The target is the Activator of Hsp90 ATPase homologue 1/2-like C-terminal domain-containing protein from a Marinilabiliales bacterium, possibly one domain of a longer chain. The binder is a nanobody. Every structure and every outcome described here is computed, not measured, so each statement about binding is a prediction.

Target sequence: MKTINIQKTIYTSANTVFSHLTEQDKLMLWFAPQVIAVPSKNTIAAFAFGSEVNFKMKITEFEKDKLLEWLCVDGKIDWLNSVVKFSLEVASEGKTVLKFRHSKLDDHEKFDLWKSSWKSYLSQLKIRCESDK

Starting design: EVQLVESGGGLVQPGGSLRLSCAASGSTISGNPVAWYRQAPGKGRELVAGIFEGGIIYYADSVKGRFTISRDNAKNTLYLQMNSLRPEDTAVYYCAFLDDSGRRGSFKLYWGQGTLVTVSS

The two are predicted to dock like this:
Amino acid sequence: MKTINIQKTIYTSANTVFSHLTEQDKLMLWFAPQVIAVPSKNTIAAFAFGSEVNFKMKITEFEKDKLLEWLCVDGKIDWLNSVVKFSLEVASEGKTVLKFRHSKLDDHEKFDLWKSSWKSYLSQLKIRCESDK
Amino acid sequence: EVQLVESGGGLVQPGGSLRLSCAASGSTISGNPVAWYRQAPGKGRELVAGIFEGGIIYYADSVKGRFTISRDNAKNTLYLQMNSLRPEDTAVYYCAFLDDSGRRGSFKLYWGQGTLVTVSS
């Protein structure tokens, strides 16, 4: 099993970061072109990238402004049963540290591609959060 | 082809009521996630209410107790009953439908064209 770990410092409130991780219109700014999601534990969010790259994530942990966890429950991408975790730590007013973890991944030939893709998505997340003040 | 057509929007005074309808064709909404979103001028779309997998019904805090989502499977139509309307409810309201065939990764999200609700004091 392999794990991707990424840390980002985002210069905005934890509430702003958390809203971009959980709300449909904000998820569409940095992650997936089409999303149906409800910000509540035990719900299933659907992410549609078009062209066969679609997957569903069950929200397994939901602590407002602190913790979001997804379990991959559907998709053609080889992420089934992998776990994505977003942990937020308030470093100071207007400064949030995001700790990202994607765990329970197989030793897959596309692992480095997935890591690079997450780095790109999280960079876009940072840009969008800092623009939305 | 799946199509969603919203209706029932209009101009209403604060405290008034409207009932929005979303008629679906090309696929059956029964058993699939459906939702109402709204977009106020200069803002992104926000989830208002939805019926999701497992029959979970969700309402945004701003509309709880005032809005009721329902669907009529025989008419393949989603509804939003909006009571005690406020000026901040002014928005274009969209229905959304997750059409899930049950095959891995084959689901598709559809949106209606929207219906305008204006609440004017």

Numbering runs sequentially along each chain, not by an antibody scheme.

In its modelled pose, the starting design lies across neighboring target strands. The binder's CDR3 does most of the work. Its F107 covers A46, N54, F55 and K56 of the target, L109 sits against Q34, V35 and I36, and L98 rests on A46. R104 and G105 reach the target's G75 and D74, while D100 pairs with K56. From CDR2, F52 meets I36 and V38, E53 forms a salt bridge with K56, and Y58 touches V38. Framework residues Y37, L47 and W111 close the edge near the target's Q24 and V38.

## Trial 1: A96->L

Position 96 is in the binder's CDR3, and its alanine makes no steady contact with the target. With leucine there, the design is expected to be a stronger binder, and the substitution is carried forward. L96 now rests against the target's I36, although the neighboring L98 loses its contact with A46. The likely gain is a larger greasy side chain meeting another greasy one.

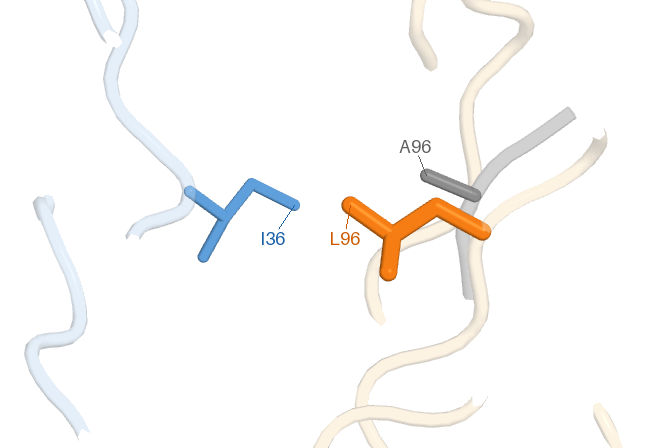
A96->L in close-up, with the old side chain gray, the new one orange and the target's I36 blue. Only one of the repeated predictions is pictured each time, with dashes for its possible hydrogen bonds; some don't hold up in repeat predictions, and the text doesn't count them.

## Trial 2: R104->Y

R104, also in CDR3, uses its side chain to hydrogen-bond to the backbone of the target's G75, and it lies against G75 and L80. Replacing it with tyrosine is predicted to be strongly deleterious, so R104 stays. The model no longer settles on a reliable placement, which leaves no new contacts to read. Tyrosine lacks arginine's positive charge, which may matter beside a target loop containing D74 and D78.

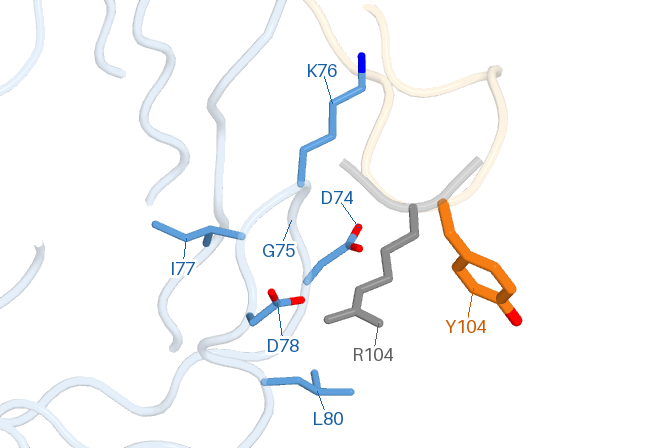
R104->Y in close-up, with the target's D74, G75, K76, I77, D78 and L80.

## Trial 3: E53->D/G105->A

Two substitutions come together. In CDR2, E53 touches the target's I44 and forms a salt bridge with K56. In CDR3, G105 makes a backbone hydrogen bond to D74. The pair is expected to be a much weaker binder and is dropped. Its pose is too uncertain to interpret. E53->D keeps the acid and G105->A adds only a methyl group, so both look mild on paper, and this trial cannot say which one does the damage.

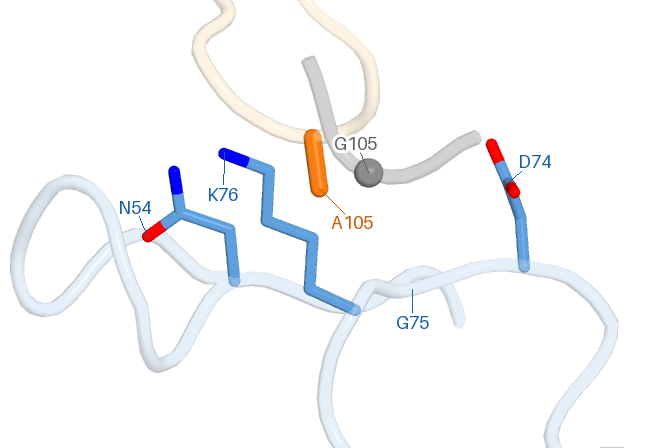
G105->A in close-up, with the target's N54, D74, G75 and K76.

## Trial 4: D100->E

D100 in CDR3 forms a salt bridge with the target's K56 while sitting near the like-charged D74. Glutamate keeps the charge on a longer side chain. The result is expected to be a weaker binder, and aspartate remains. E100 still pairs with K56, but R104 loses its packing against G75. Since the charge is unchanged, the extra length is the probable culprit, perhaps by shifting the loop.

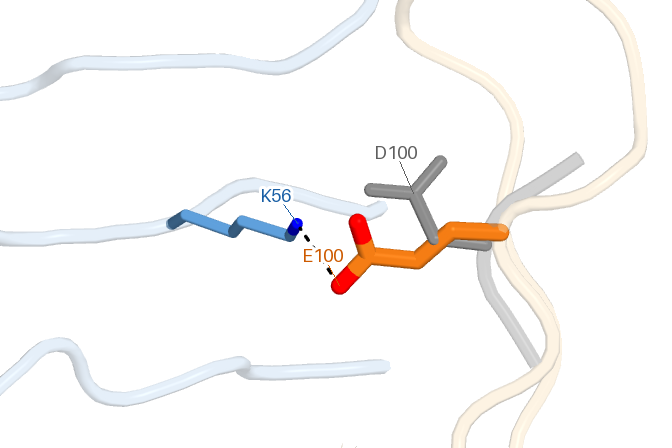
D100->E in close-up, with the target's K56.

## Trial 5: F107->D

F107 lies at the heart of CDR3's contact, covering the target's A46, N54, F55 and K56, with a backbone hydrogen bond to N54. Aspartate in its place is predicted to be severely deleterious, and phenylalanine is kept. No dependable pose emerges. A small charged group probably cannot replace a broad aromatic one against a largely greasy patch, even with K56 nearby.

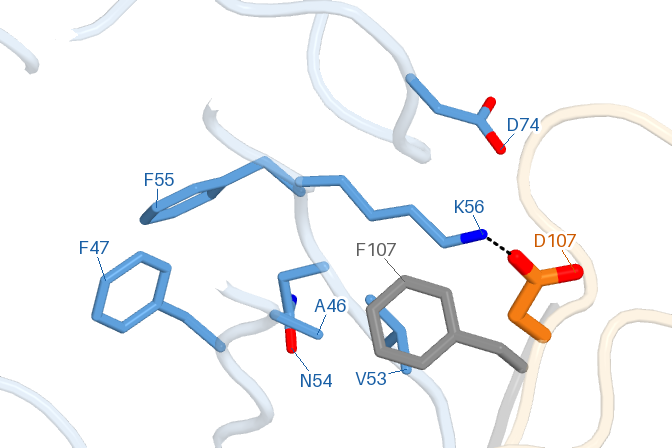
F107->D in close-up, with the target's A46, F47, V53, N54, F55, K56 and D74.

## Trial 6: F52->L

F52 in CDR2 rests on the target's I36 and V38. Leucine here is predicted to be beneficial, and it joins L96 in the best design so far. L52 keeps V38 but gives up its steady contact with I36, so the contacts alone do not explain the gain. A smaller, still greasy side chain may simply fit this spot more easily.

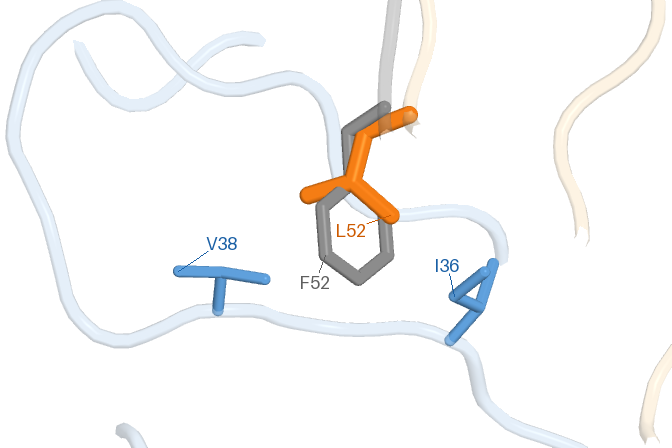
F52->L in close-up, with the target's I36 and V38.

## Trial 7: Y58->F

Y58, at the far end of CDR2, touches the target's V38. Phenylalanine removes only the hydroxyl group. The substitution is predicted to be neutral, and tyrosine stays. F58 makes the same contact with V38, which suggests that the aromatic ring matters here more than the hydroxyl.

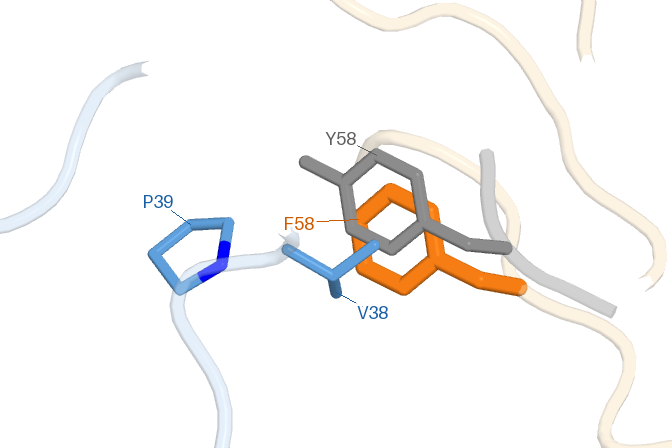
Y58->F in close-up, with the target's V38 and P39.

## Trial 8: E53->D

This repeats one half of an earlier pair, now alone and with L52 beside it. E53 touches the target's I44 and K56 and forms a salt bridge with K56. Shortening it to aspartate leaves predicted binding about the same, and glutamate is retained. D53 keeps both I44 and the salt bridge, so the negative charge seems to count for more than the length. This points to G105->A as the likelier cause of the loss in trial 3, though the background has changed.

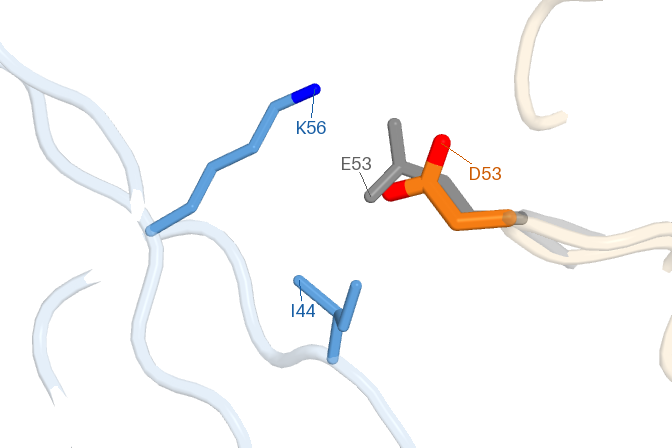
E53->D in close-up, with the target's I44 and K56.

## Trial 9: L52->M/L109->I

L52 touches the target's V38. L109, near the end of CDR3, covers Q34, V35, I36 and A48 and makes a backbone hydrogen bond to Q34. Changed together to methionine and isoleucine, they give what is expected to be a stronger binder, and both are carried forward. M52 reaches I36 as well as V38, as a longer, flexible side chain plausibly could. I109, by contrast, keeps only Q34 and V35, while W111 gains a hydrogen bond to Q34. The contacts favor M52 as the source of the gain, but the pair leaves that unproven.

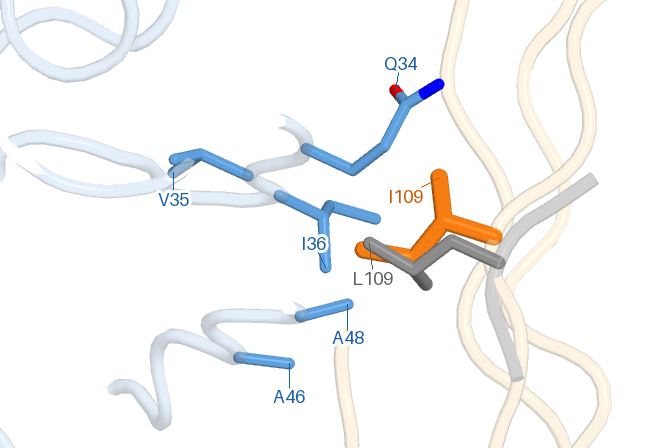
L109->I in close-up, with the target's Q34, V35, I36, A46 and A48.

## Trial 10: L98->I/G105->W

L98 makes only slight contact with the target's I36, A46 and K56, and G105 makes backbone hydrogen bonds to N54 and D74. Isoleucine and tryptophan replace them together. The pair is predicted to be highly deleterious, so neither is kept, and the model offers no pose firm enough to read. Tryptophan's bulk, where glycine had no side chain at all, is the more obvious suspect, but L98->I is not tested separately here.

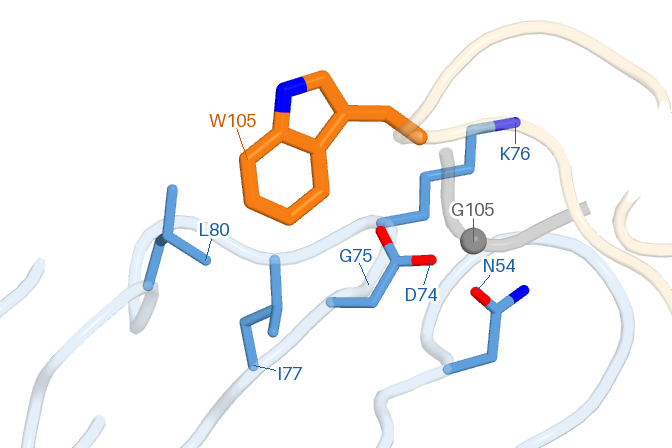
G105->W in close-up, with the target's N54, D74, G75, K76, I77 and L80.

## Trial 11: I29->F/I109->L

I29 in CDR1 has no steady contact with the target, while I109 touches Q34 and V35. The first becomes phenylalanine and the second returns to leucine. Together they are expected to make a stronger binder, and both enter the best design so far. L109 recovers I36 and the backbone hydrogen bond to Q34, and L98 now packs against K56. F29 still touches nothing on the target, so the contacts credit leucine, though any indirect help from F29 cannot be ruled out.

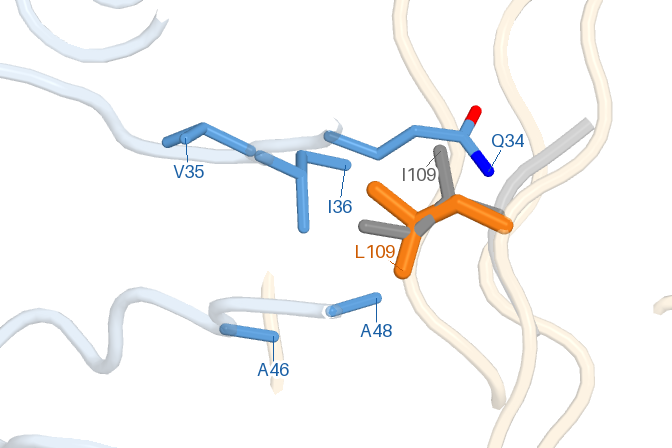
I109->L in close-up, with the target's Q34, V35, I36, A46 and A48.

## Trial 12: P33->G/I56->L

P33 in CDR1 only grazes the target's I36, and I56 in CDR2 rests on T43. Glycine and leucine replace them. The combination is predicted to be far weaker, and both original residues stay. No trustworthy interface remains to compare. Glycine is much more flexible than proline, so a loosened CDR1 is one possible cause, but the two effects are not separated.

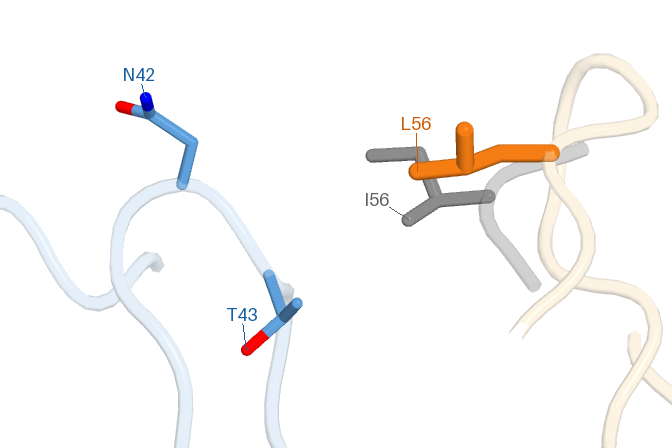
I56->L in close-up, with the target's N42 and T43.

## Trial 13: G105->R

G105 makes its backbone hydrogen bond to the target's D74, and arginine now tests that position alone. The substitution is predicted to be strongly deleterious, and glycine is kept. R105 does form a salt bridge with D74, as opposite charges should, but the backbone hydrogen bond disappears. R104 also loses its hold on G75, and L98 its contact with K56. The bulk of the new side chain probably costs more than its charge returns.

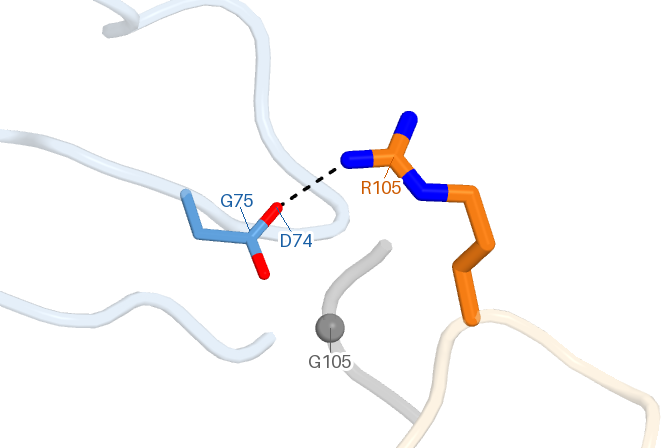
G105->R in close-up, the old binder laid onto the new pose, with the target's D74 and G75.

## Trial 14: L96->A

L96 rests against the target's I36, and this substitution restores the starting alanine. It is expected to be a much weaker binder, so leucine stays. A96 only brushes I36, and two neighbors lose contacts too: M52 with I36 and L98 with K56. The smaller side chain probably leaves this greasy patch underfilled.

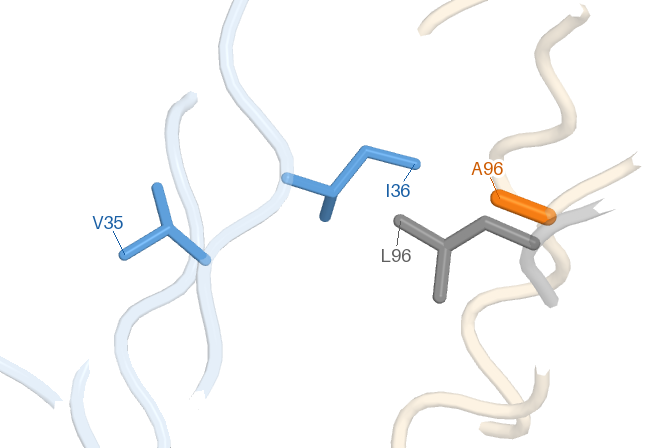
L96->A in close-up, with the target's V35 and I36.

## Trial 15: M52->F/L96->A

Both positions return to their starting residues. M52 touches the target's I36 and V38, and L96 touches I36. The pair is predicted to be severely deleterious and is not adopted. F52 keeps both of its predecessor's contacts and Y37 gains I36, yet A96 makes little contact and L98 loses K56. The loss matches that of L96->A alone in size, so F52 evidently does not rescue it.

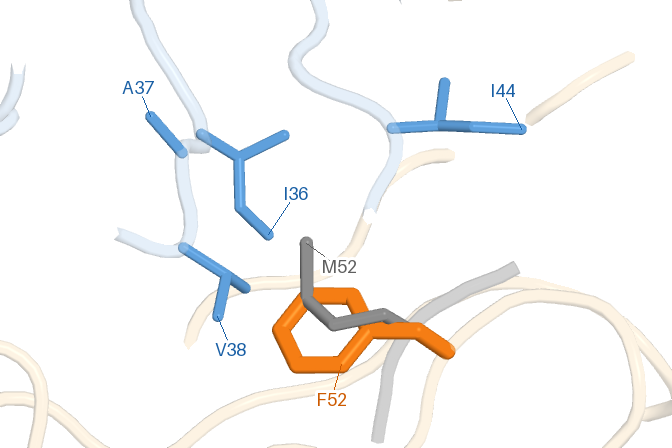
M52->F in close-up, with the target's I36, A37, V38 and I44.

## Trial 16: V34->F

V34 in CDR1 lies at the margin, just grazing the target's I36. Phenylalanine there is predicted to make little difference, and valine remains. F34 also only grazes I36. Elsewhere F107 gains A48 while L98 loses K56, a mixed exchange consistent with a flat result.

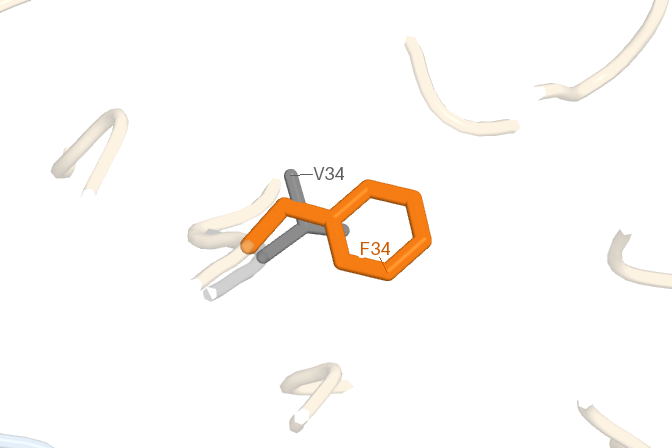
V34->F in close-up, where no target residue is close enough to be drawn.

## Trial 17: L98->F/L109->Y

L98 packs against the target's I36 and K56. L109 covers Q34, V35 and I36 and makes a backbone hydrogen bond to Q34. Both become aromatic, and the result is expected to be a far weaker binder, so both leucines stay. The pose is no longer dependable. Two larger rings may overcrowd the strand surface, but the trial cannot divide the blame.

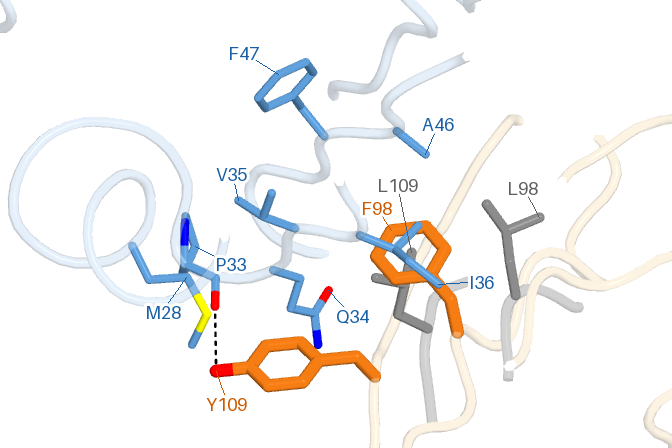
L98->F/L109->Y in close-up, with the target's M28, P33, Q34, V35, I36, A46 and F47.

## The best design

The overall best is the design from trial 11. It differs from the start by I29->F, F52->M and A96->L, with L109 back at its original leucine, and it is predicted to be a far stronger binder than the starting design.

Final design: EVQLVESGGGLVQPGGSLRLSCAASGSTFSGNPVAWYRQAPGKGRELVAGIMEGGIIYYADSVKGRFTISRDNAKNTLYLQMNSLRPEDTAVYYCLFLDDSGRRGSFKLYWGQGTLVTVSS

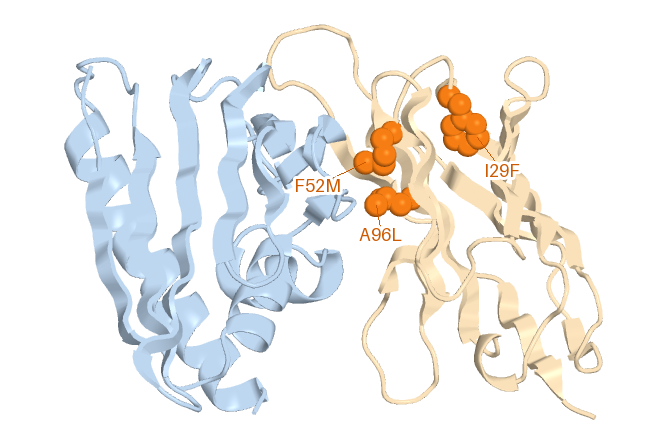
The whole final complex, with the target pale blue, the binder pale orange and the side chains that differ from the start as orange spheres.

## What this target wants from a binder

The predictions favor a greasy CDR3 and CDR2 surface over the target's I36, V38 and A46, framed by a few well-placed charges. Position 96 wants leucine, since alanine is worse whenever it is tried. Position 52 wants a flexible, greasy side chain: leucine improves on phenylalanine, and methionine looks better still, though it arrived with another change. Leucine is the safest choice at 109, where every alternative was tested in company, and also at 98, for the same reason.

F107 should remain a large aromatic, at least not an acid. R104 should keep its side chain's grip on G75. Position 105 should stay glycine, because arginine fails there alone, and alanine and tryptophan fail in pairs. Facing K56, position 100 favors aspartate over the longer glutamate, while position 53 accepts either acid. Positions 58 and 34 tolerate the changes tried. P33 and I56 are best left alone until each is tested singly, and the value of F29 remains open.

The main things to avoid are bulk at 105, lost volume at 96, and trading a central greasy contact for a charge.